# Interface mutations in a minibinder against a Babesia Mcm6 winged-helix protein

The binder covered a largely helical surface of its target, an Mcm6 C-terminal winged-helix domain-containing protein from Babesia. Aromatic and aliphatic side chains lined this surface, with charged residues around them.

Target sequence, possibly a single domain of the protein: MSNLQSPSNLYVEFGAYVHFAYYIGVYLIQRCPNEACNENQLVNWYLERYRGLLSQTDASLSKLQLLYGKLINNLLRDECLTVFEETSEGRIVKKHPSFFVWAWRSQAKSHEYNVLHL

Starting binder, 76 residues: MSEEDVRQEMKDLKDMQKGASIEAKISLLSSALEITKEDLDWLEKNPSEEYKGFIEGAKTKIRAIQILKRKYKAMQ

In the starting model, binder helices 2 and 3 lay against target Tyr22, Tyr23, Val26 and Ile29, while helix 1 reached target Gly15, His19 and Arg105. Each step mutated the best design so far, called the reference, and was compared with it. All structures and binding effects described here were computed, and none was measured in a laboratory.

## Helix 2 and the central target helix

Step 1 introduced Leu43Phe into binder helix 2, and with this mutation the binder was predicted to outbind the starting design. Leu43 had only grazed target Tyr22, whereas Phe43 rested against target Val26, Ile29 and Gln30. The larger ring probably filled this mostly nonpolar patch more completely. Binder Asp39 also gained a backbone hydrogen bond to target Gln30, although binder Glu50 lost its packing against target Lys95 and binder Tyr51 its hydrogen bond to target Glu35. The variant became the reference.

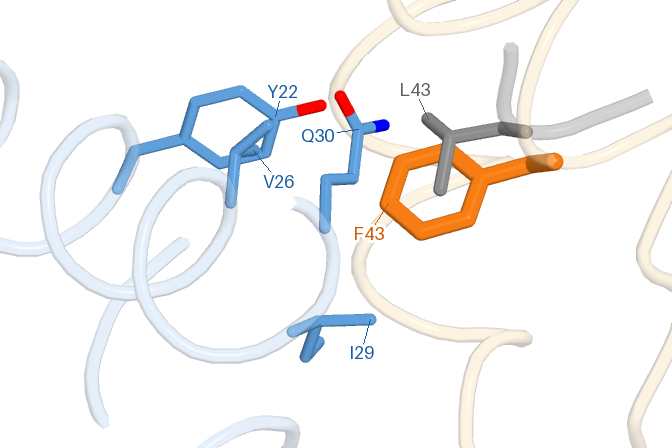
Leu43Phe, with the old side chain in gray, the new one in orange, and target Tyr22, Val26, Ile29 and Gln30 in blue. The close-ups each come from a single predicted structure, whose polar contacts are dashed; the description keeps to bonds found in a majority of the models.

Step 2 combined Lys18Arg, in the loop after binder helix 1, with Phe43Ile. In the calculations, the pair appeared to compromise binding severely. Lys18 had formed a salt bridge with target Glu13, and Phe43 had covered the patch around target Val26, but the variant could not be placed reliably. Loss of the ring was a plausible cause, though this step did not separate the mutations. Neither was kept.

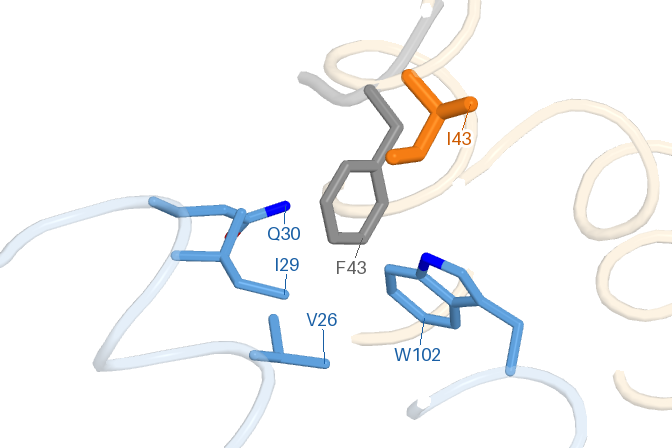
Phe43Ile beside target Val26, Ile29, Gln30 and Trp102.

Step 3 produced the helix 2 variant Thr36Phe, which was predicted to bind far worse and was discarded. Binder Thr36 had hydrogen-bonded to target Tyr23, and no dependable pose emerged after its replacement. Phenylalanine removed the hydroxyl and added considerable bulk, either of which could have disturbed the fit.

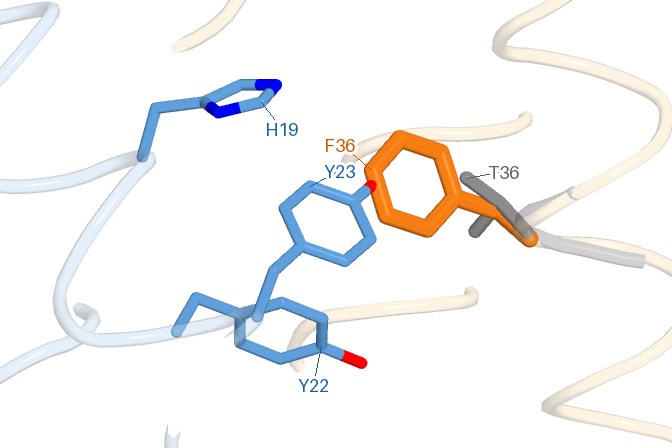
Thr36Phe laid onto the earlier pose, with target His19, Tyr22 and Tyr23.

## Around the target's aromatic loop and Tyr50

Step 4 compared Asp5Glu, in binder helix 1, with the reference: predicted binding was equivalent. Asp5 had no persistent contact in the reference, while the longer glutamate reached target Trp102. That contact evidently added little, and Asp5 stayed.

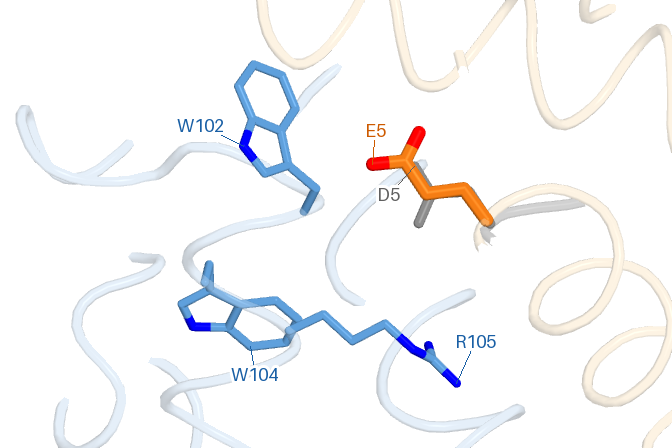
Asp5Glu near target Trp102, Trp104 and Arg105.

Step 5 placed Gly53Lys in helix 3. With this lysine present, the binder was expected to fall far short of the reference. The glycine had made no consistent contact, and the variant had no trustworthy pose, so contacts did not explain the loss. An added positive charge may have been unfavorable here. The mutation was dropped.

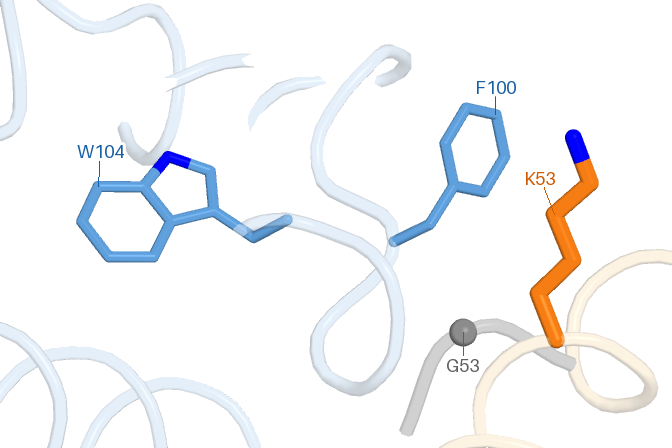
Gly53Lys near target Phe100 and Trp104.

Step 6 paired Ala20Leu in the binder loop with Ile35Tyr in helix 2, and according to the models the pair improved binding. Ala20 had lacked a steady partner, whereas Leu20 brushed target Gly52 and Gln56. Ile35 had rested against target Arg49, and Tyr35 extended that contact to target Tyr50, while binder Leu28 lost its packing against target Leu53. An aromatic ring can lie favorably against both arginine and tyrosine, but the gain could not be assigned to either mutation alone. Both entered the reference.

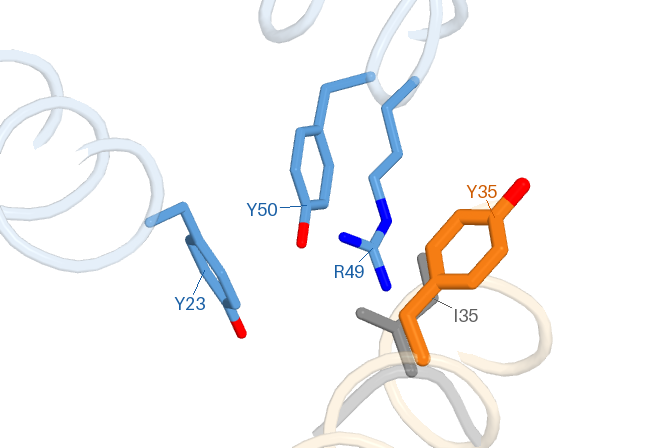
Ile35Tyr with target Tyr23, Arg49 and Tyr50.

Step 7 gave the helix 3 variant Gly53Met, which bound about as well as the reference in the predictions. Gly53 now lightly touched target Trp102; methionine instead lay against target Phe100, as did binder Phe54. Tolerance of this long, neutral side chain suggested that lysine's charge had mattered more than its size, although the reference had changed in between. Glycine was retained.

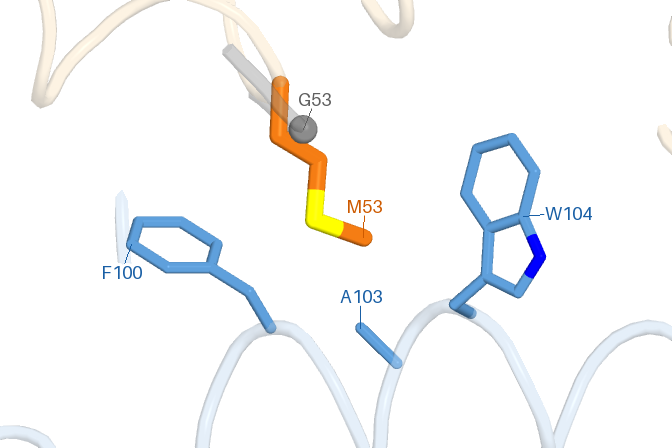
Gly53Met beside target Phe100, Ala103 and Trp104.

## Contacts with the target's basic residues

Step 8 set Asp39Leu, in binder helix 2, against the reference: computed binding was far worse. Asp39 had packed against target Val26, made a backbone hydrogen bond to target Gln30 and formed a salt bridge with target Arg49. The leucine variant found no convincing pose and was rejected. A nonpolar side chain could not replace the charge pairing, which probably contributed to the loss.

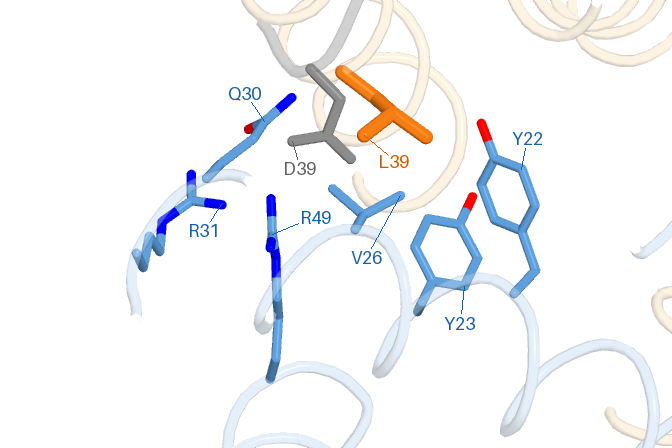
Asp39Leu laid onto the earlier pose, with target residues including Val26, Gln30 and Arg49.

Step 9 introduced Asp12Tyr into helix 1, and a binder carrying it was predicted to track the reference closely. Asp12 had contacted target Gly15 and formed a salt bridge with target Arg105. Tyr12 gave up the bridge and lay across target Phe14, Gly15 and Val18. Binder Lys11 gained a hydrogen bond to target Asn114, and binder Met16 and Leu28 regained contact with target Gly15 and Leu53, respectively. These gains apparently only offset the lost ion pair, and Asp12 remained.

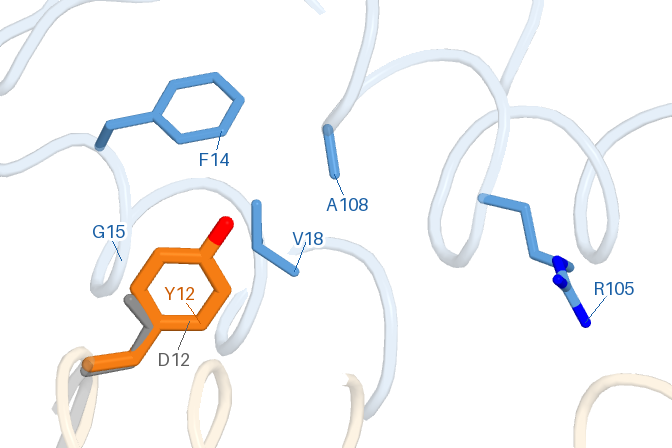
Asp12Tyr with target Phe14, Gly15, Val18, Arg105 and Ala108.

Step 10 made the helix 1 mutation Glu4Asp, which appeared neutral in the calculations. Binder Glu4 had formed a salt bridge with target Lys109, whereas the shorter aspartate held no lasting contact. The bridge thus seemed to contribute little, as is common for ion pairs exposed to water. The reference was unchanged.

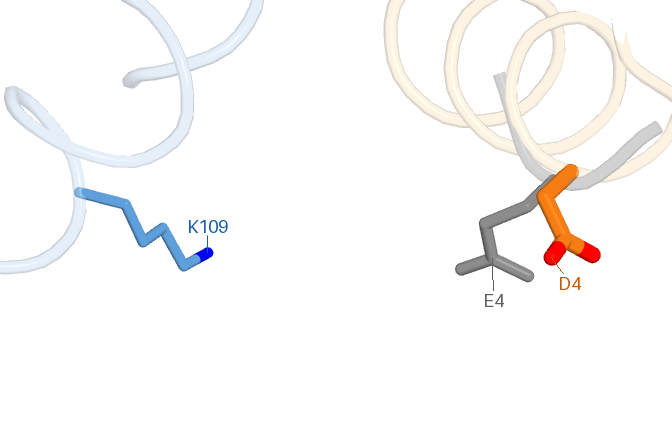
Glu4Asp and target Lys109.

## The surface around target Tyr22, Tyr23 and Arg105

Step 11 combined Gly57Asp and Lys61Arg in binder helix 3, giving a variant predicted to bind far worse. Gly57 had only skimmed target Tyr22 and Trp102; Asp57 pressed against Tyr22 and formed a salt bridge with target Arg105. Arg61 kept the lysine's packing against target Tyr22 and Tyr23 and added packing and a hydrogen bond to target His19, but brought its positive charge close to Arg105. Binder Phe54 and Ala58 also lost their backbone hydrogen bonds to Tyr22. Those losses and the repulsion may have outweighed the new contacts, though neither mutation was isolated. Both were discarded.

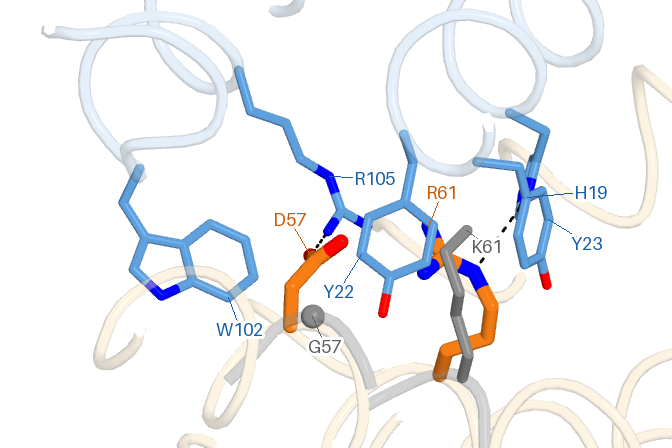
Gly57Asp and Lys61Arg among target His19, Tyr22, Tyr23, Trp102 and Arg105.

Step 12 compared Gln8Leu, in binder helix 1, with the reference: modelled binding was about equal. Gln8 had lain against target Arg105, while leucine made only glancing contact with that residue and target Lys109. Binder Met16 regained its packing against target Gly15. The exchange offered no evident advantage and was not carried forward.

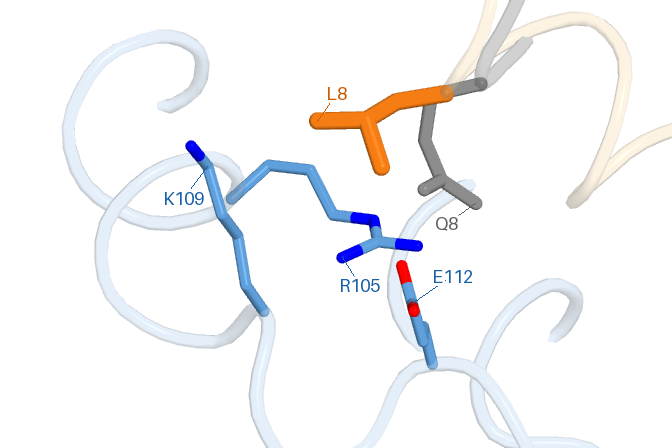
Gln8Leu near target Arg105, Lys109 and Glu112.

Step 13 joined the loop reversion Leu20Ala with Thr36Val in helix 2. With both included, the binder was predicted to underperform the reference by a wide margin. Ala20 lost the light contacts with target Gly52 and Gln56, and Val36 merely grazed target Tyr23, to which threonine had hydrogen-bonded. The pose shifted: binder Asp39 lost its contacts with target Val26 and Gln30, and binder Phe43 left target Ile29. Meanwhile, binder Glu38 formed a salt bridge with target Arg31, and binder Phe54 met target Trp102.

Valine resembles threonine in shape but lacks its hydroxyl, so this result and Thr36Phe both pointed to the value of the hydrogen bond. A contribution from Leu20Ala could not be excluded, and neither mutation was kept.

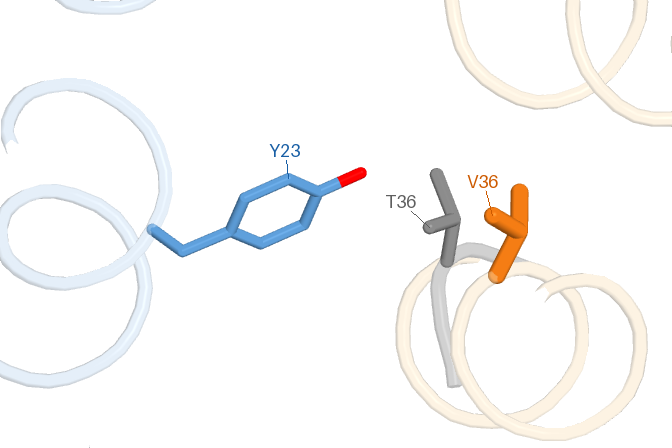
Thr36Val beside target Tyr23.

## Charged side chains of the binder

Step 14 tested Lys18Arg alone, and the models indicated a neutral effect. Lys18, in the binder loop, no longer had a stable partner in this reference, and arginine restored the salt bridge with target Glu13 without evident benefit. Although the background differed, this result implicated Phe43Ile as the likelier cause of the loss in step 2. Lysine was retained.

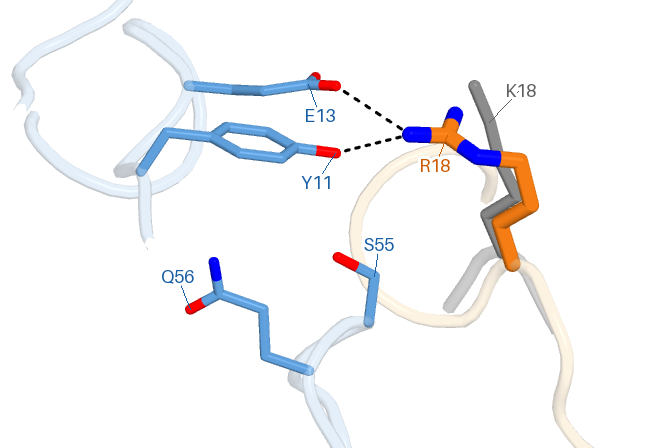
Lys18Arg with target Tyr11, Glu13, Ser55 and Gln56.

Step 15 produced the helix 1 variant Glu4Thr, which was expected to bind about the same as the reference. Threonine gave up the salt bridge to target Lys109 and found no regular replacement. Together with Glu4Asp, this suggested that neither length nor negative charge was important at binder position 4. The mutation was not adopted.

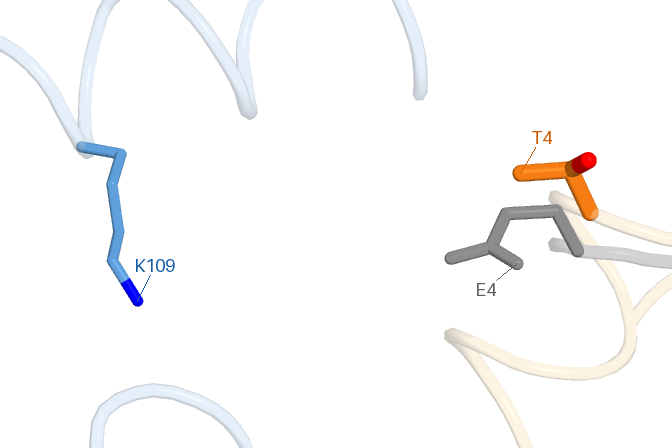
Glu4Thr and target Lys109.

Step 16 set Lys61Asn, in binder helix 3, against the reference: predicted binding was far weaker. Lys61 had lain along target Tyr22 and Tyr23, whereas Asn61 hydrogen-bonded to Tyr23 in a shifted pose. The short amide probably could not replace the packing of lysine's long hydrocarbon segment against the rings. Arginine had preserved that packing in step 11, but alongside other disturbances. Lys61 stayed.

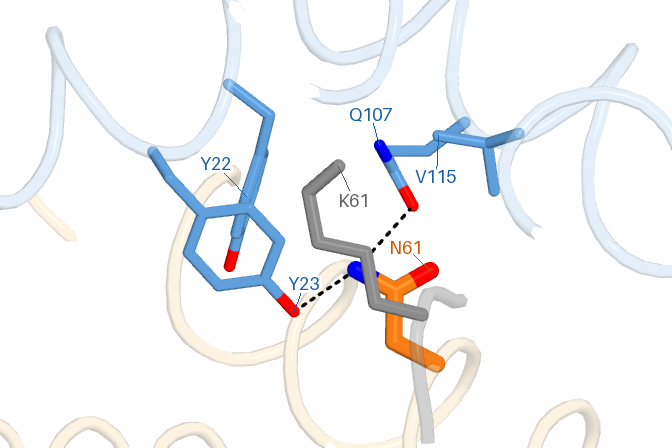
Lys61Asn, with the old binder laid onto the new pose, and target Tyr22, Tyr23, Gln107 and Val115.

## Helix 2 at target Gly52 and Leu53

Step 17 introduced Leu28Ala into helix 2, and with it the binder was predicted to outbind the reference. Leu28 had contacted only target Gly52, while Ala28 sat against both Gly52 and target Leu53. Binder Leu20 also gained packing against target Ser55. The smaller side chain probably let the helix and adjacent loop settle closer to the target. The variant became the reference.

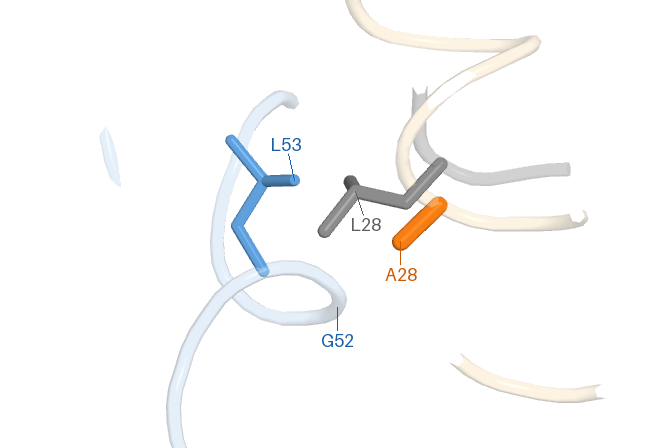
Leu28Ala beside target Gly52 and Leu53.

## The interface as a whole

The best design came from step 17 and carried Ala20Leu, Leu28Ala, Ile35Tyr and Leu43Phe. Its predicted binding ranked far above that of the start, and its interface was modelled with confidence.

Final binder sequence: MSEEDVRQEMKDLKDMQKGLSIEAKISALSSALEYTKEDLDWFEKNPSEEYKGFIEGAKTKIRAIQILKRKYKAMQ

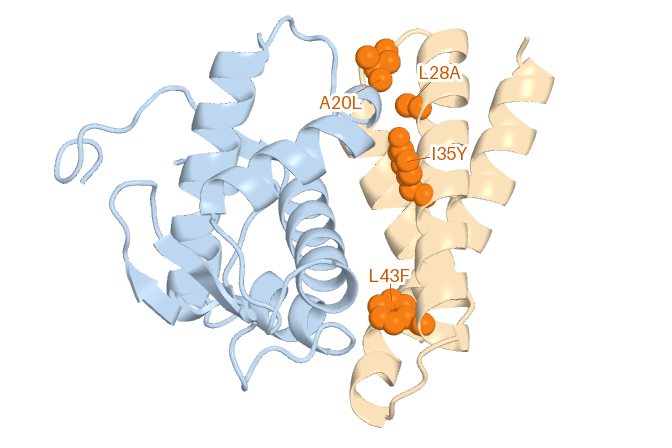
The final complex, with the target in pale blue, the binder in pale orange and side chains that differ from the start as orange spheres.

The predictions favored aromatic coverage of the target surface from Tyr22 to Gln30. Binder Phe43 supplied this alongside Trp42, Tyr51 and Phe54, which were never varied. They also favored a small side chain at binder position 28, facing target Gly52 and Leu53, and the combination of binder Leu20 near target Ser55 with binder Tyr35 against target Arg49 and Tyr50.

Among polar binder residues, the preferred choices were the hydroxyl of Thr36 for target Tyr23, the carboxylate of Asp39 for target Arg49, and the long chain of Lys61 across target Tyr22 and Tyr23. The predictions disfavored nonpolar replacements at binder positions 36 and 39, asparagine at 61, lysine at 53, Asp57 combined with Arg61, and probably isoleucine at 43. The substitutions tried alone at binder positions 4, 5, 8, 12 and 18 made little predicted difference, even when they added or removed a salt bridge.